The surface this antibody Fv covers belongs to a phage tail assembly protein from Pseudomonadaceae. It spans a group of helices bearing both nonpolar and acidic side chains, a loop near the N terminus, and the C-terminal tail.

Target sequence: MTSDFLAGLGLSEAERGRIQDLGDSLRVTLLAPITYRHSKLEGERTLTELSLVKTLKGKHLKAMDQAGSGGIAQSLALVGALAGVPAQAMDELDARDMEVVLAVVEPFLPKPRRTGMS

Starting design: VH: QVQLVQSGAEVKKPGSSVKVSCKASGYSFLLFSISWVRQAPGQGLEYLGIIKPRSGATNYNEKFKGRVTITADKSTSTAYMELSSLRSEDTAVYYCARLFFLMGMLDLAEIVWGQGTMVTVSS VL: DVVMTQSPLSLPVTLGQPASISCRSSQSLVNSNGKNLLYWFQQRPGQSPRRLIYEASNRYSGVPDRFSGSGSGTDFTLKISRVEAEDVGVYYCMQTTQLPLTFGQGTKLEIK

The two are predicted to dock like this:
């Protein structure tokens, strides 16, 4: 029952209640919905949740490498790629939502050998 | 308006302990890590350790392992550094600094330093 | 641990003249993305460290353009094109490729 992958991530009960493990992905319900323009034809989209795939592929790492300077910009680009939404949409995340999303994604990331602290 | 405000100066006897606080404001406390660095009078800067406040995960400089303990209180957005078994060589200014730390990579583009806390160890 | 070695350790300079500070690391500071994880800080007398240069060559916001950083791999340089009275202090390089974070010994810049 409690061998849950989220254990040890420092999540509160309220934060855990917004996360659903779907097997191949995590669904995170946002405190603050985000709105972005998906395409010229579709207009604006509003997201009340993010579905983050657990399997990193080269396209996800490429999105991270192509982001601007700084670890925050790279982290948001990665989250966007894992959720299948544009990196620009991630600029609309509430800071409290960004904290949770980055916390649950970090276990999926490859660990650098030289600073191996999670 | 990002700010790290440290506790006041301390005078301690050899063999005792000191606990320095670092109160963070103006940013998302759980998004960043807090590192501790010290500087003895007339000397250079020396890394003590780092904490990820959300998980409580820490890394300590091996030189100080066993004597240094770094903690964070999420509810008050405050990090603490405790140094035990104090010696005269531990007389220094102790600084906290905010760093971004993800995937084992440190990013200092957004570094912010606290004002420093003088700790004097004398008999 | 990565050993950081600065030279000179003491740097008296005439106002308006250039200054140059060297920092050498015992290991390459280049990460997998080709970035040099080398940082410069200034510490004025009685103050906490002030950020100057990130990733070897980029000035932090608010840092005057008379400060510049260069170098790659294991050899890095901080230059001040025209030293001003407010530049007095100690300059440190630091690496972030691995823990523990390590600093150079510092270079004390003085006006002669």
């Amino acid at each position: 029952m409690t061998s849950d992958f989220l254990a040890g991530l420092g999540l509160s009960e309220a934060e855990r209640g917004r996360i659903q493990d779907l097997g191949d992905s995590l669904r995170v319900t946002l405190l603050a919905p985000i709105t972005y323009r998906h395409s010229k034809l579709e207009g604006e989209r509003t997201l009340t949740e993010l579905s983050l795939v657990k399997t990193l592929k080269g396209k996800h790492l490429k999105a991270m490498d192509q982001a601007g300077s700084g670890g925050i910009a790279q982290s948001l680009a990665l989250v966007g790629a894992l959720a299948g939404v544009p990196a620009q949409a991630m600029d609309e995340l509430d800071a409290r939502d960004m904290e949770v999303v980055l916390a649950v994604v970090e276990p999926f990331l490859p660990k650098p050998r030289r600073t191996g602290m999670s | 308006q990002v700010q790290l405000v440290q506790s006041g100066a301390e005078v301690k006897k050899p063999g005792s302990s000191v606990k320095v606080s670092c109160k963070a404001s103006g940013y998302s406390f759980l998004l960043f890590s807090i590192s501790w660095v010290r500087q003895a009078p007339g000397q250079g800067l020396e890394y003590l350790g780092i904490i990820k406040p959300r998980s409580g995960a820490t890394n300590y400089n091996e030189k100080f392992k066993g004597r240094v303990t770094i903690t964070a209180d999420k509810s008050t957005s405050t990090a603490y550094m405790e140094l035990s078994s104090l010696r005269s060589e531990d007389t220094a200014v102790y600084y906290c600094a905010r760093l971004f730390f993800l995937m084992g990579m440190l990013d200092l583009a957004e570094i912010v330093w606290g004002q420093g806390t003088m700790v004097t160890v004398s008999s | 641990d990565v050993v950081m070695t600065q030279s000179p350790l003491s740097l008296p300079v005439t106002l308006g003249q250039p200054a140059s500070i060297s920092c050498r690391s015992s290991q390459s500071l280049v990460n997998s993305n080709g970035k040099n994880l080398l940082y410069w800080f200034q510490q004025r007398p009685g103050q906490s460290p002030r950020r100057l240069i990130y990733e070897a060559s980029n000035r932090y916001s608010g840092v005057p353009d008379r400060f510049s950083g260069s170098g790659s791999g294991t050899d890095f340089t901080l230059k001040i094109s025209r030293v001003e009275a407010e530049d007095v202090g100690v300059y440190y390089c630091m690496q972030t490729t691995q823990l523990p974070l390590t600093f150079g010994q510092g270079t004390k810049l003085e006006i002669k």

All structures here are models, and each verdict on binding is predicted from the modeled interface rather than measured. Numbering runs sequentially along each chain. Binder residues are marked VH or VL, and unmarked residues belong to the target. Each variant is built on and compared with the reference, the best design so far.

## Variant 1: VL Q27S

VL Q27, in CDR-L1, has no lasting contact with the target. Shortening it to serine is expected to leave affinity about the same. The serine does not engage the target either, and the starting design remains the reference.

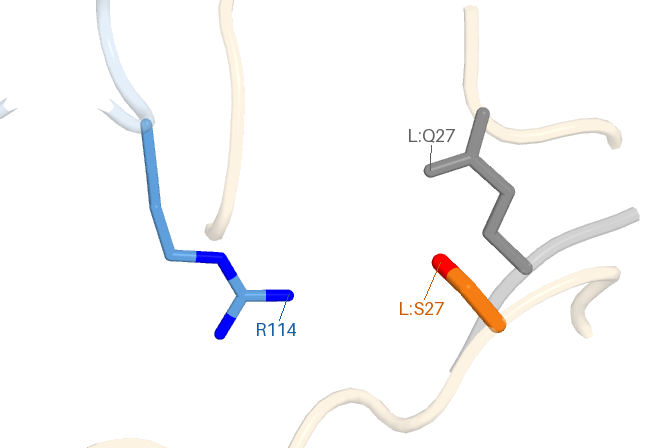
VL Q27S near target R114, with the old side chain gray, the new one orange and the target blue. Each close-up shows one of several predicted models, with close polar atoms joined by dashes; only those that persist from model to model count as bonds in the text.

## Variant 2: VH S28T/L31I/M105Y

VH S28 hydrogen-bonds to E99, VH L31 rests against M98, and VH M105 grazes M64. Together, the mutations are expected to reduce affinity. VH T28 touches A95 and E99, VH I31 meets M98, E99 and target L102, and VH Y105 lies against G71. Losing the hydrogen bond may outweigh the added packing, though no single mutation can be blamed.

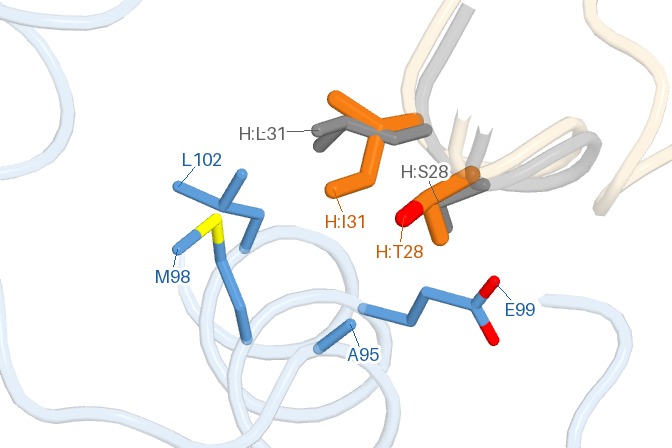
VH S28T/L31I with target A95, M98, E99 and L102.

## Variant 3: VH R54I/S55F

In CDR-H2, VH R54 forms salt bridges with E15 and E99, lies along L9 and G10, and hydrogen-bonds to the G10 backbone. VH S55 only brushes that loop. A large reduction in affinity is expected for this pair. The variant cannot be placed reliably on the target, so its contacts are unknown. Isoleucine cannot replace arginine's polar interactions, a plausible cause, but the bulky phenylalanine may also contribute.

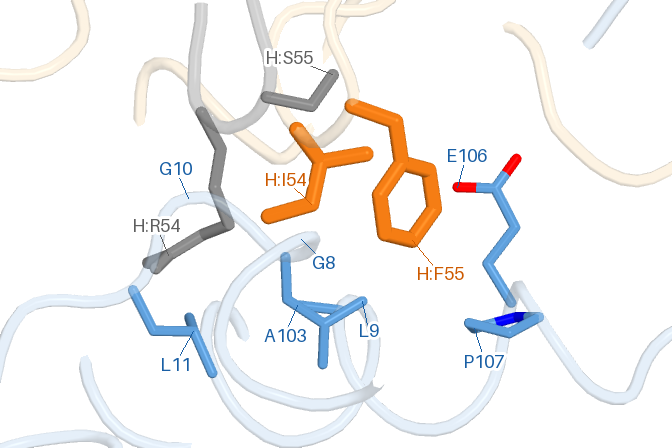
VH R54I/S55F with target G8 to L11, A103, E106 and P107.

## Variant 4: VH L102F

VH L102, in CDR-H3, sits against S75, E106 and L109. Phenylalanine here is expected to enhance affinity. The ring keeps those partners and reaches target L78, L102 and V105, while VH F100 also gains contact with target L102. The larger side chain probably fills this nonpolar patch on the helices more completely. This variant becomes the reference.

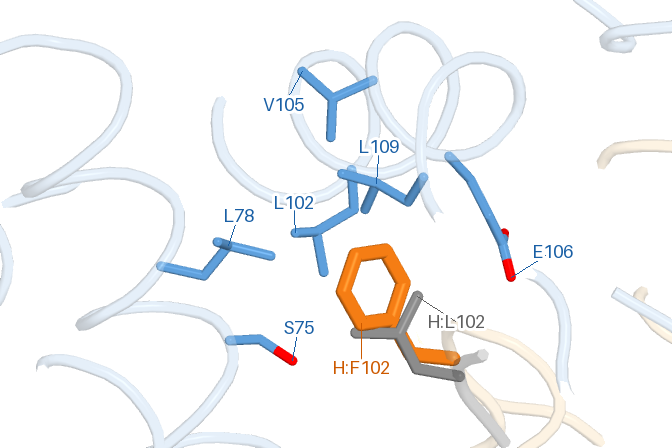
VH L102F among target S75, L78, L102, V105, E106 and L109.

## Variant 5: VH K52T

VH K52, in CDR-H2, pairs with the charge of E106, touches M117 and S118, and hydrogen-bonds to the S118 backbone. The mutation is expected to reduce affinity. Threonine holds none of these contacts. VH R54 picks up E106 but lets go of E15 and G10, which suggests that one basic residue cannot do the work of both.

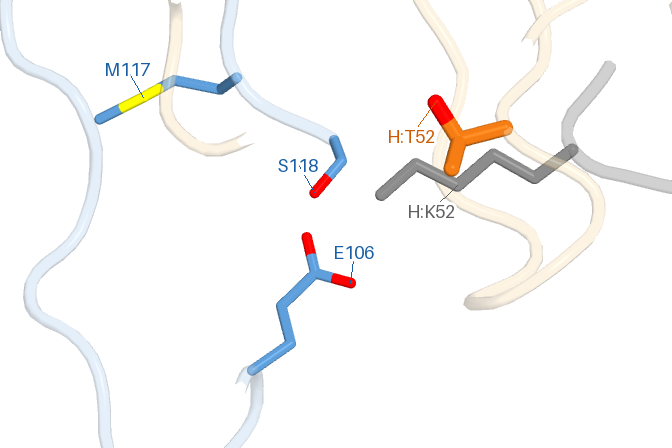
VH K52T with target E106, M117 and S118.

## Variant 6: VH L31R and VL T97D

VH L31 contacts M98 and E99 in the reference, and VL T97, in CDR-L3, skims R114 and T115. Introducing these charges is expected to reduce affinity sharply. No dependable bound arrangement emerges. Although each new charge has an opposite one nearby on the target, the cost of stripping water from charged groups may exceed any attraction.

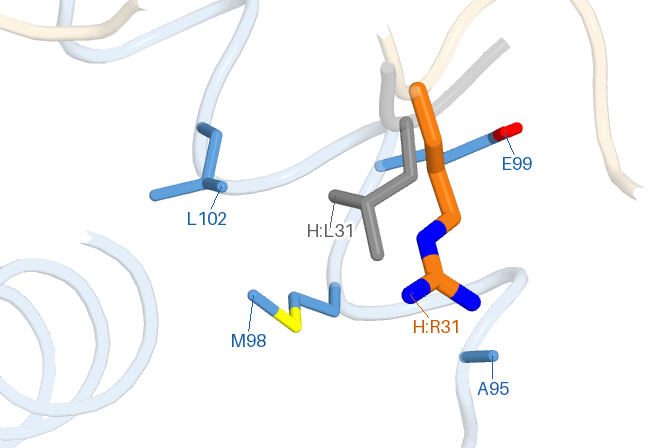
VH L31R with target A95, M98, E99 and L102.

## Variant 7: VH L30H/A57I/G104Y

VH L30 leans on E99, VH A57 lightly touches M117, and the backbone of VH G104 hydrogen-bonds to T115. Reduced affinity is expected from the combination. VH H30 gains a hydrogen bond to E99, VH I57 has no stable partner, and VH Y104 meets P112 without the bond to T115. VH K52 and VH F101 also lose tail contacts, so replacing the flexible glycine may disturb how the tail is held.

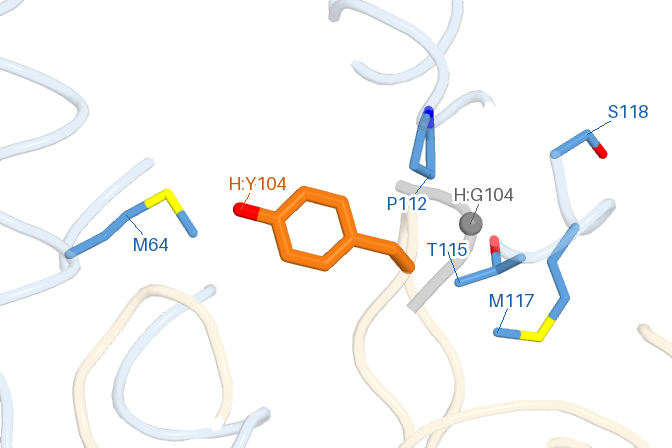
VH G104Y with target M64, P112, T115, M117 and S118.

## Variant 8: VH F101S

The ring of VH F101, in CDR-H3, lies against T115 and M117. With serine in its place, predicted affinity is essentially unchanged. Both contacts disappear, so this packing apparently contributes little on balance. The reference keeps its phenylalanine.

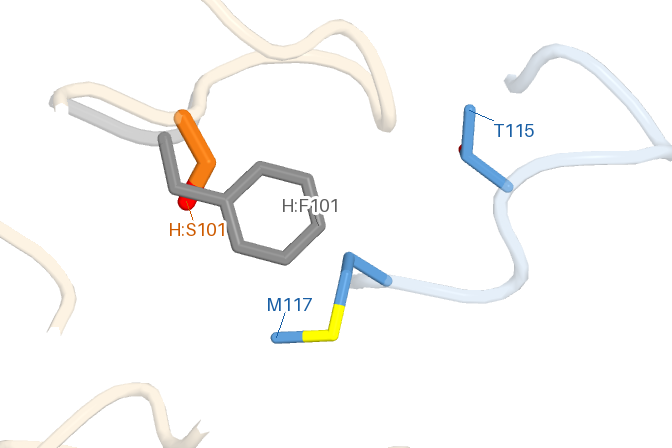
VH F101S beside target T115 and M117.

## Variant 9: VH L31G and VL N58D/L99K

VH L31 covers M98 and E99, VL N58 just reaches S69, and VL L99 rests on T115. These mutations are expected to reduce affinity greatly. VH G31 scarcely meets E99 and VL D58 has no lasting contact, while VL K99 hydrogen-bonds to the tail backbone at T115 and S118. VH L30 loses E99, and VH K52 loses M117 and its bond to S118. The new tail contacts seem unable to offset these losses in CDR-H1 and CDR-H2.

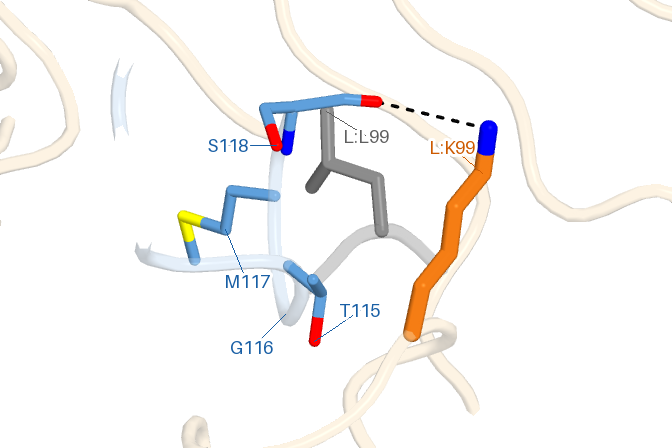
VL L99K with target T115, G116, M117 and S118.

## Variant 10: VH F102N

VH F102 spans the patch around target L78, L102 and V105. Asparagine is expected to reduce affinity. It retains only target L102, and VH M103 takes up part of the vacated surface while leaving M64. The bond from VH G104 to T115 also goes. As with leucine, the comparison suggests that this site favors a large nonpolar side chain.

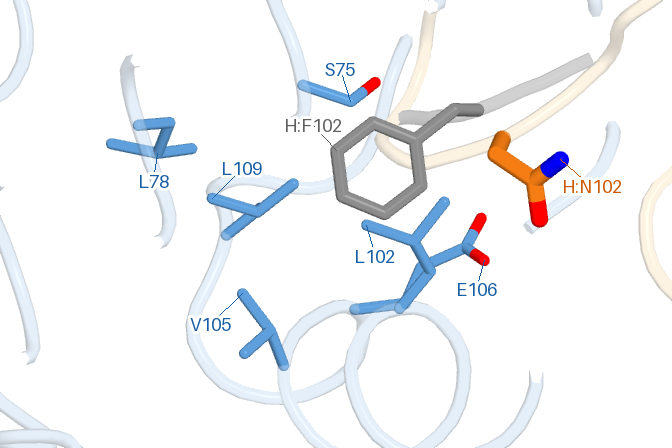
VH F102N among target S75, L78, L102, V105, E106 and L109.

## Variant 11: VH L31T/I50G and VL E55L

VH L31 touches M98 and E99, VH I50 supports M117, and VL E55, in CDR-L2, hydrogen-bonds to S69. The expected result is reduced affinity. VH T31 keeps only E99, VH G50 no longer reaches the target, and VL L55 touches S69 without bonding. VH S28 also loses its bond to E99. Poorer packing against the methionines and missing hydrogen bonds could both be responsible.

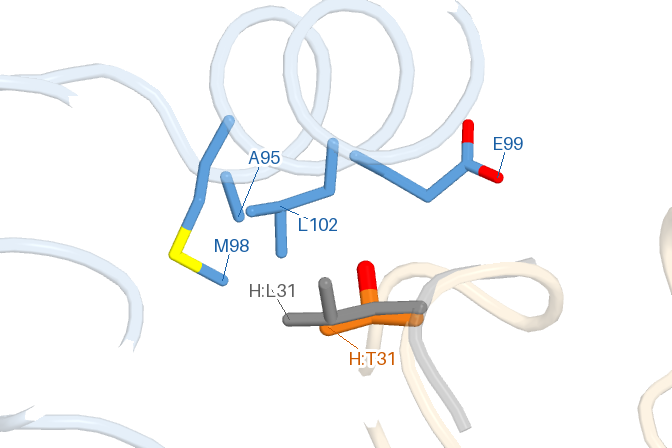
VH L31T with target A95, M98, E99 and L102.

## Variant 12: VH L30G/L106I

VH L30 lies against E99, whereas VH L106, in CDR-H3, has no persistent target contact. This pair is expected to enhance affinity. VH G30 hardly reaches E99, but VH I106 now meets T115. Packing also appears between VH S28 and A95, VH R54 and E99, and VH A57 and M117, although hydrogen bonds to G10 and S118 are lost. The loops may settle more closely overall. Both mutations enter the reference, their separate effects unknown.

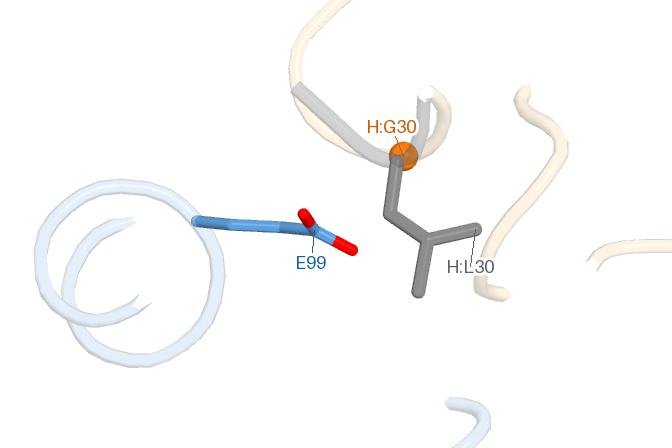
VH L30G beside target E99.

## Variant 13: VH F101W/F102H and VL Q27R

VH F101 contacts T115 and M117, VH F102 occupies the nonpolar patch, and VL Q27 grazes R114. The set is expected to reduce affinity. VH W101 keeps M117, VH H102 keeps only target L102, and VL R27 brings a positive charge near R114. Histidine's shrunken footprint resembles asparagine's, suggesting that a polar ring suits the patch poorly, and charge repulsion may add to the cost.

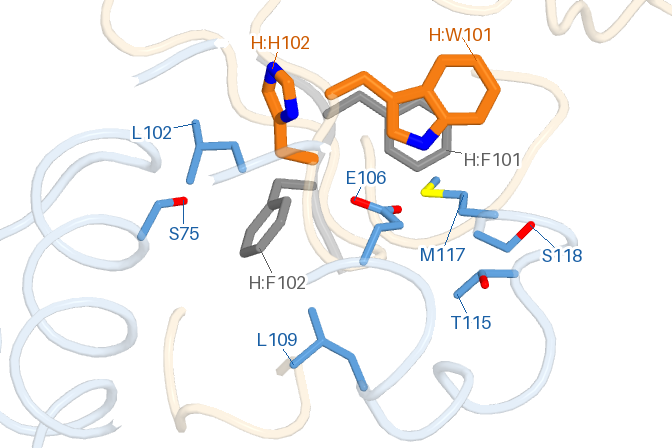
VH F101W/F102H with target S75, L102, E106, L109, T115, M117 and S118.

## Variant 14: VH S28T/F101G and VL N33F

VH S28 touches A95 and bonds to E99, VH F101 rests on the tail, and VL N33, in CDR-L1, touches D65 and hydrogen-bonds to Q74. Affinity is expected to hold roughly steady. VH T28 contacts A95 and E99 without the bond, VH G101 leaves the tail, and VL F33 meets M64 and D65. Gains and losses may cancel, or each may be small. None of these mutations is carried forward from this variant.

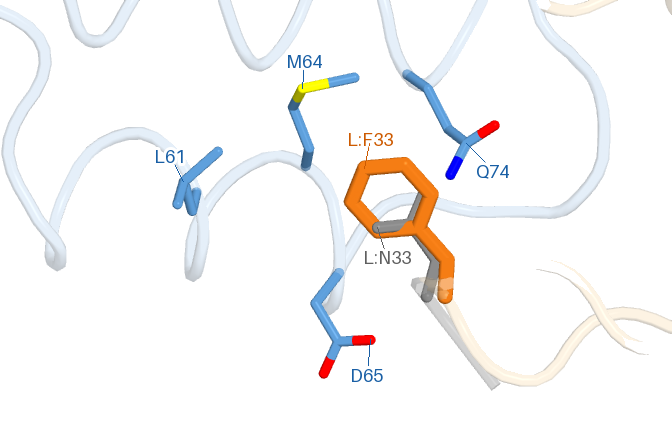
VL N33F with target L61, M64, D65 and Q74.

## Variant 15: VH A109T and VL S32M/N33F

VH A109, in CDR-H3, brushes G70, VL S32 has no regular partner, and VL N33 engages D65 and Q74. Enhanced affinity is expected for this combination. VH T109 sits against G70, VL M32 reaches L61, and VL F33 covers M64, D65 and Q74. Larger nonpolar residues in CDR-L1 plausibly extend the buried surface along the helices. VL N33F also appeared in a neutral combination, so it cannot be credited alone. All three mutations join the reference.

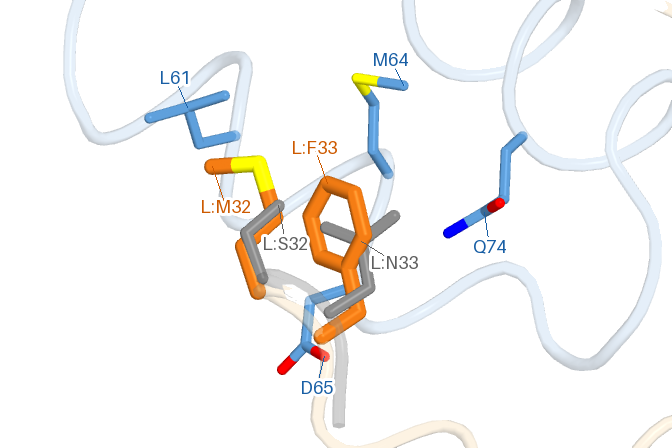
VL S32M/N33F with target L61, M64, D65 and Q74.

## Variant 16: VH F32Y

VH F32, in CDR-H1, rests against I72. Adding a hydroxyl is expected to make no appreciable difference to affinity. Tyrosine preserves the contact, presumably through the ring both residues share, and the reference stays as it is.

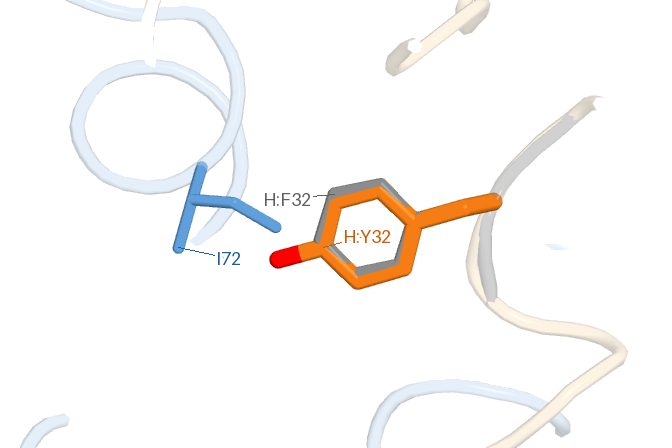
VH F32Y beside target I72.

## The resulting design

The best design is variant 15, which carries VH L30G/L102F/L106I/A109T and VL S32M/N33F. Together these mutations are expected to enhance affinity greatly over the start.

Final design: VH: QVQLVQSGAEVKKPGSSVKVSCKASGYSFGLFSISWVRQAPGQGLEYLGIIKPRSGATNYNEKFKGRVTITADKSTSTAYMELSSLRSEDTAVYYCARLFFFMGMIDLTEIVWGQGTMVTVSS VL: DVVMTQSPLSLPVTLGQPASISCRSSQSLVNMFGKNLLYWFQQRPGQSPRRLIYEASNRYSGVPDRFSGSGSGTDFTLKISRVEAEDVGVYYCMQTTQLPLTFGQGTKLEIK

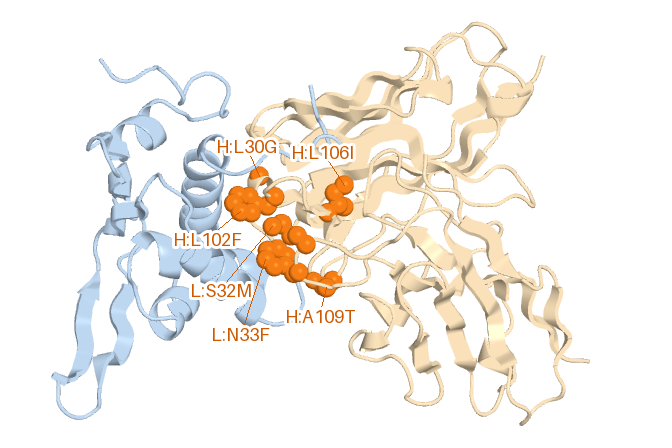
The final complex, with the target pale blue, the binder pale orange and side chains that differ from the start as orange spheres.

## What the target wants from a binder

The predictions favor a large nonpolar ring at VH 102, set against target L78, L102, V105 and L109. They also favor long basic side chains in CDR-H2: lysine at VH 52 for E106 and, on less direct evidence, arginine at VH 54 for E15 and E99.

Support for other positions comes from combined mutations. It points to leucine at VH 31 against M98, isoleucine at VH 50 against M117, and glycine at VH 104 beside the tail. Glycine at VH 30 is favored together with isoleucine at VH 106, as are methionine and phenylalanine at VL 32 and VL 33 together with threonine at VH 109. There is latitude elsewhere, since VH 101 and VL 27 accept serine and VH 32 accepts tyrosine.

The models argue against polar residues at VH 102 and against removing the CDR-H2 charges. They also counsel caution with a positive charge near R114 and with replacing VH L31: although that leucine is never changed alone, every variant lacking it has lower predicted affinity.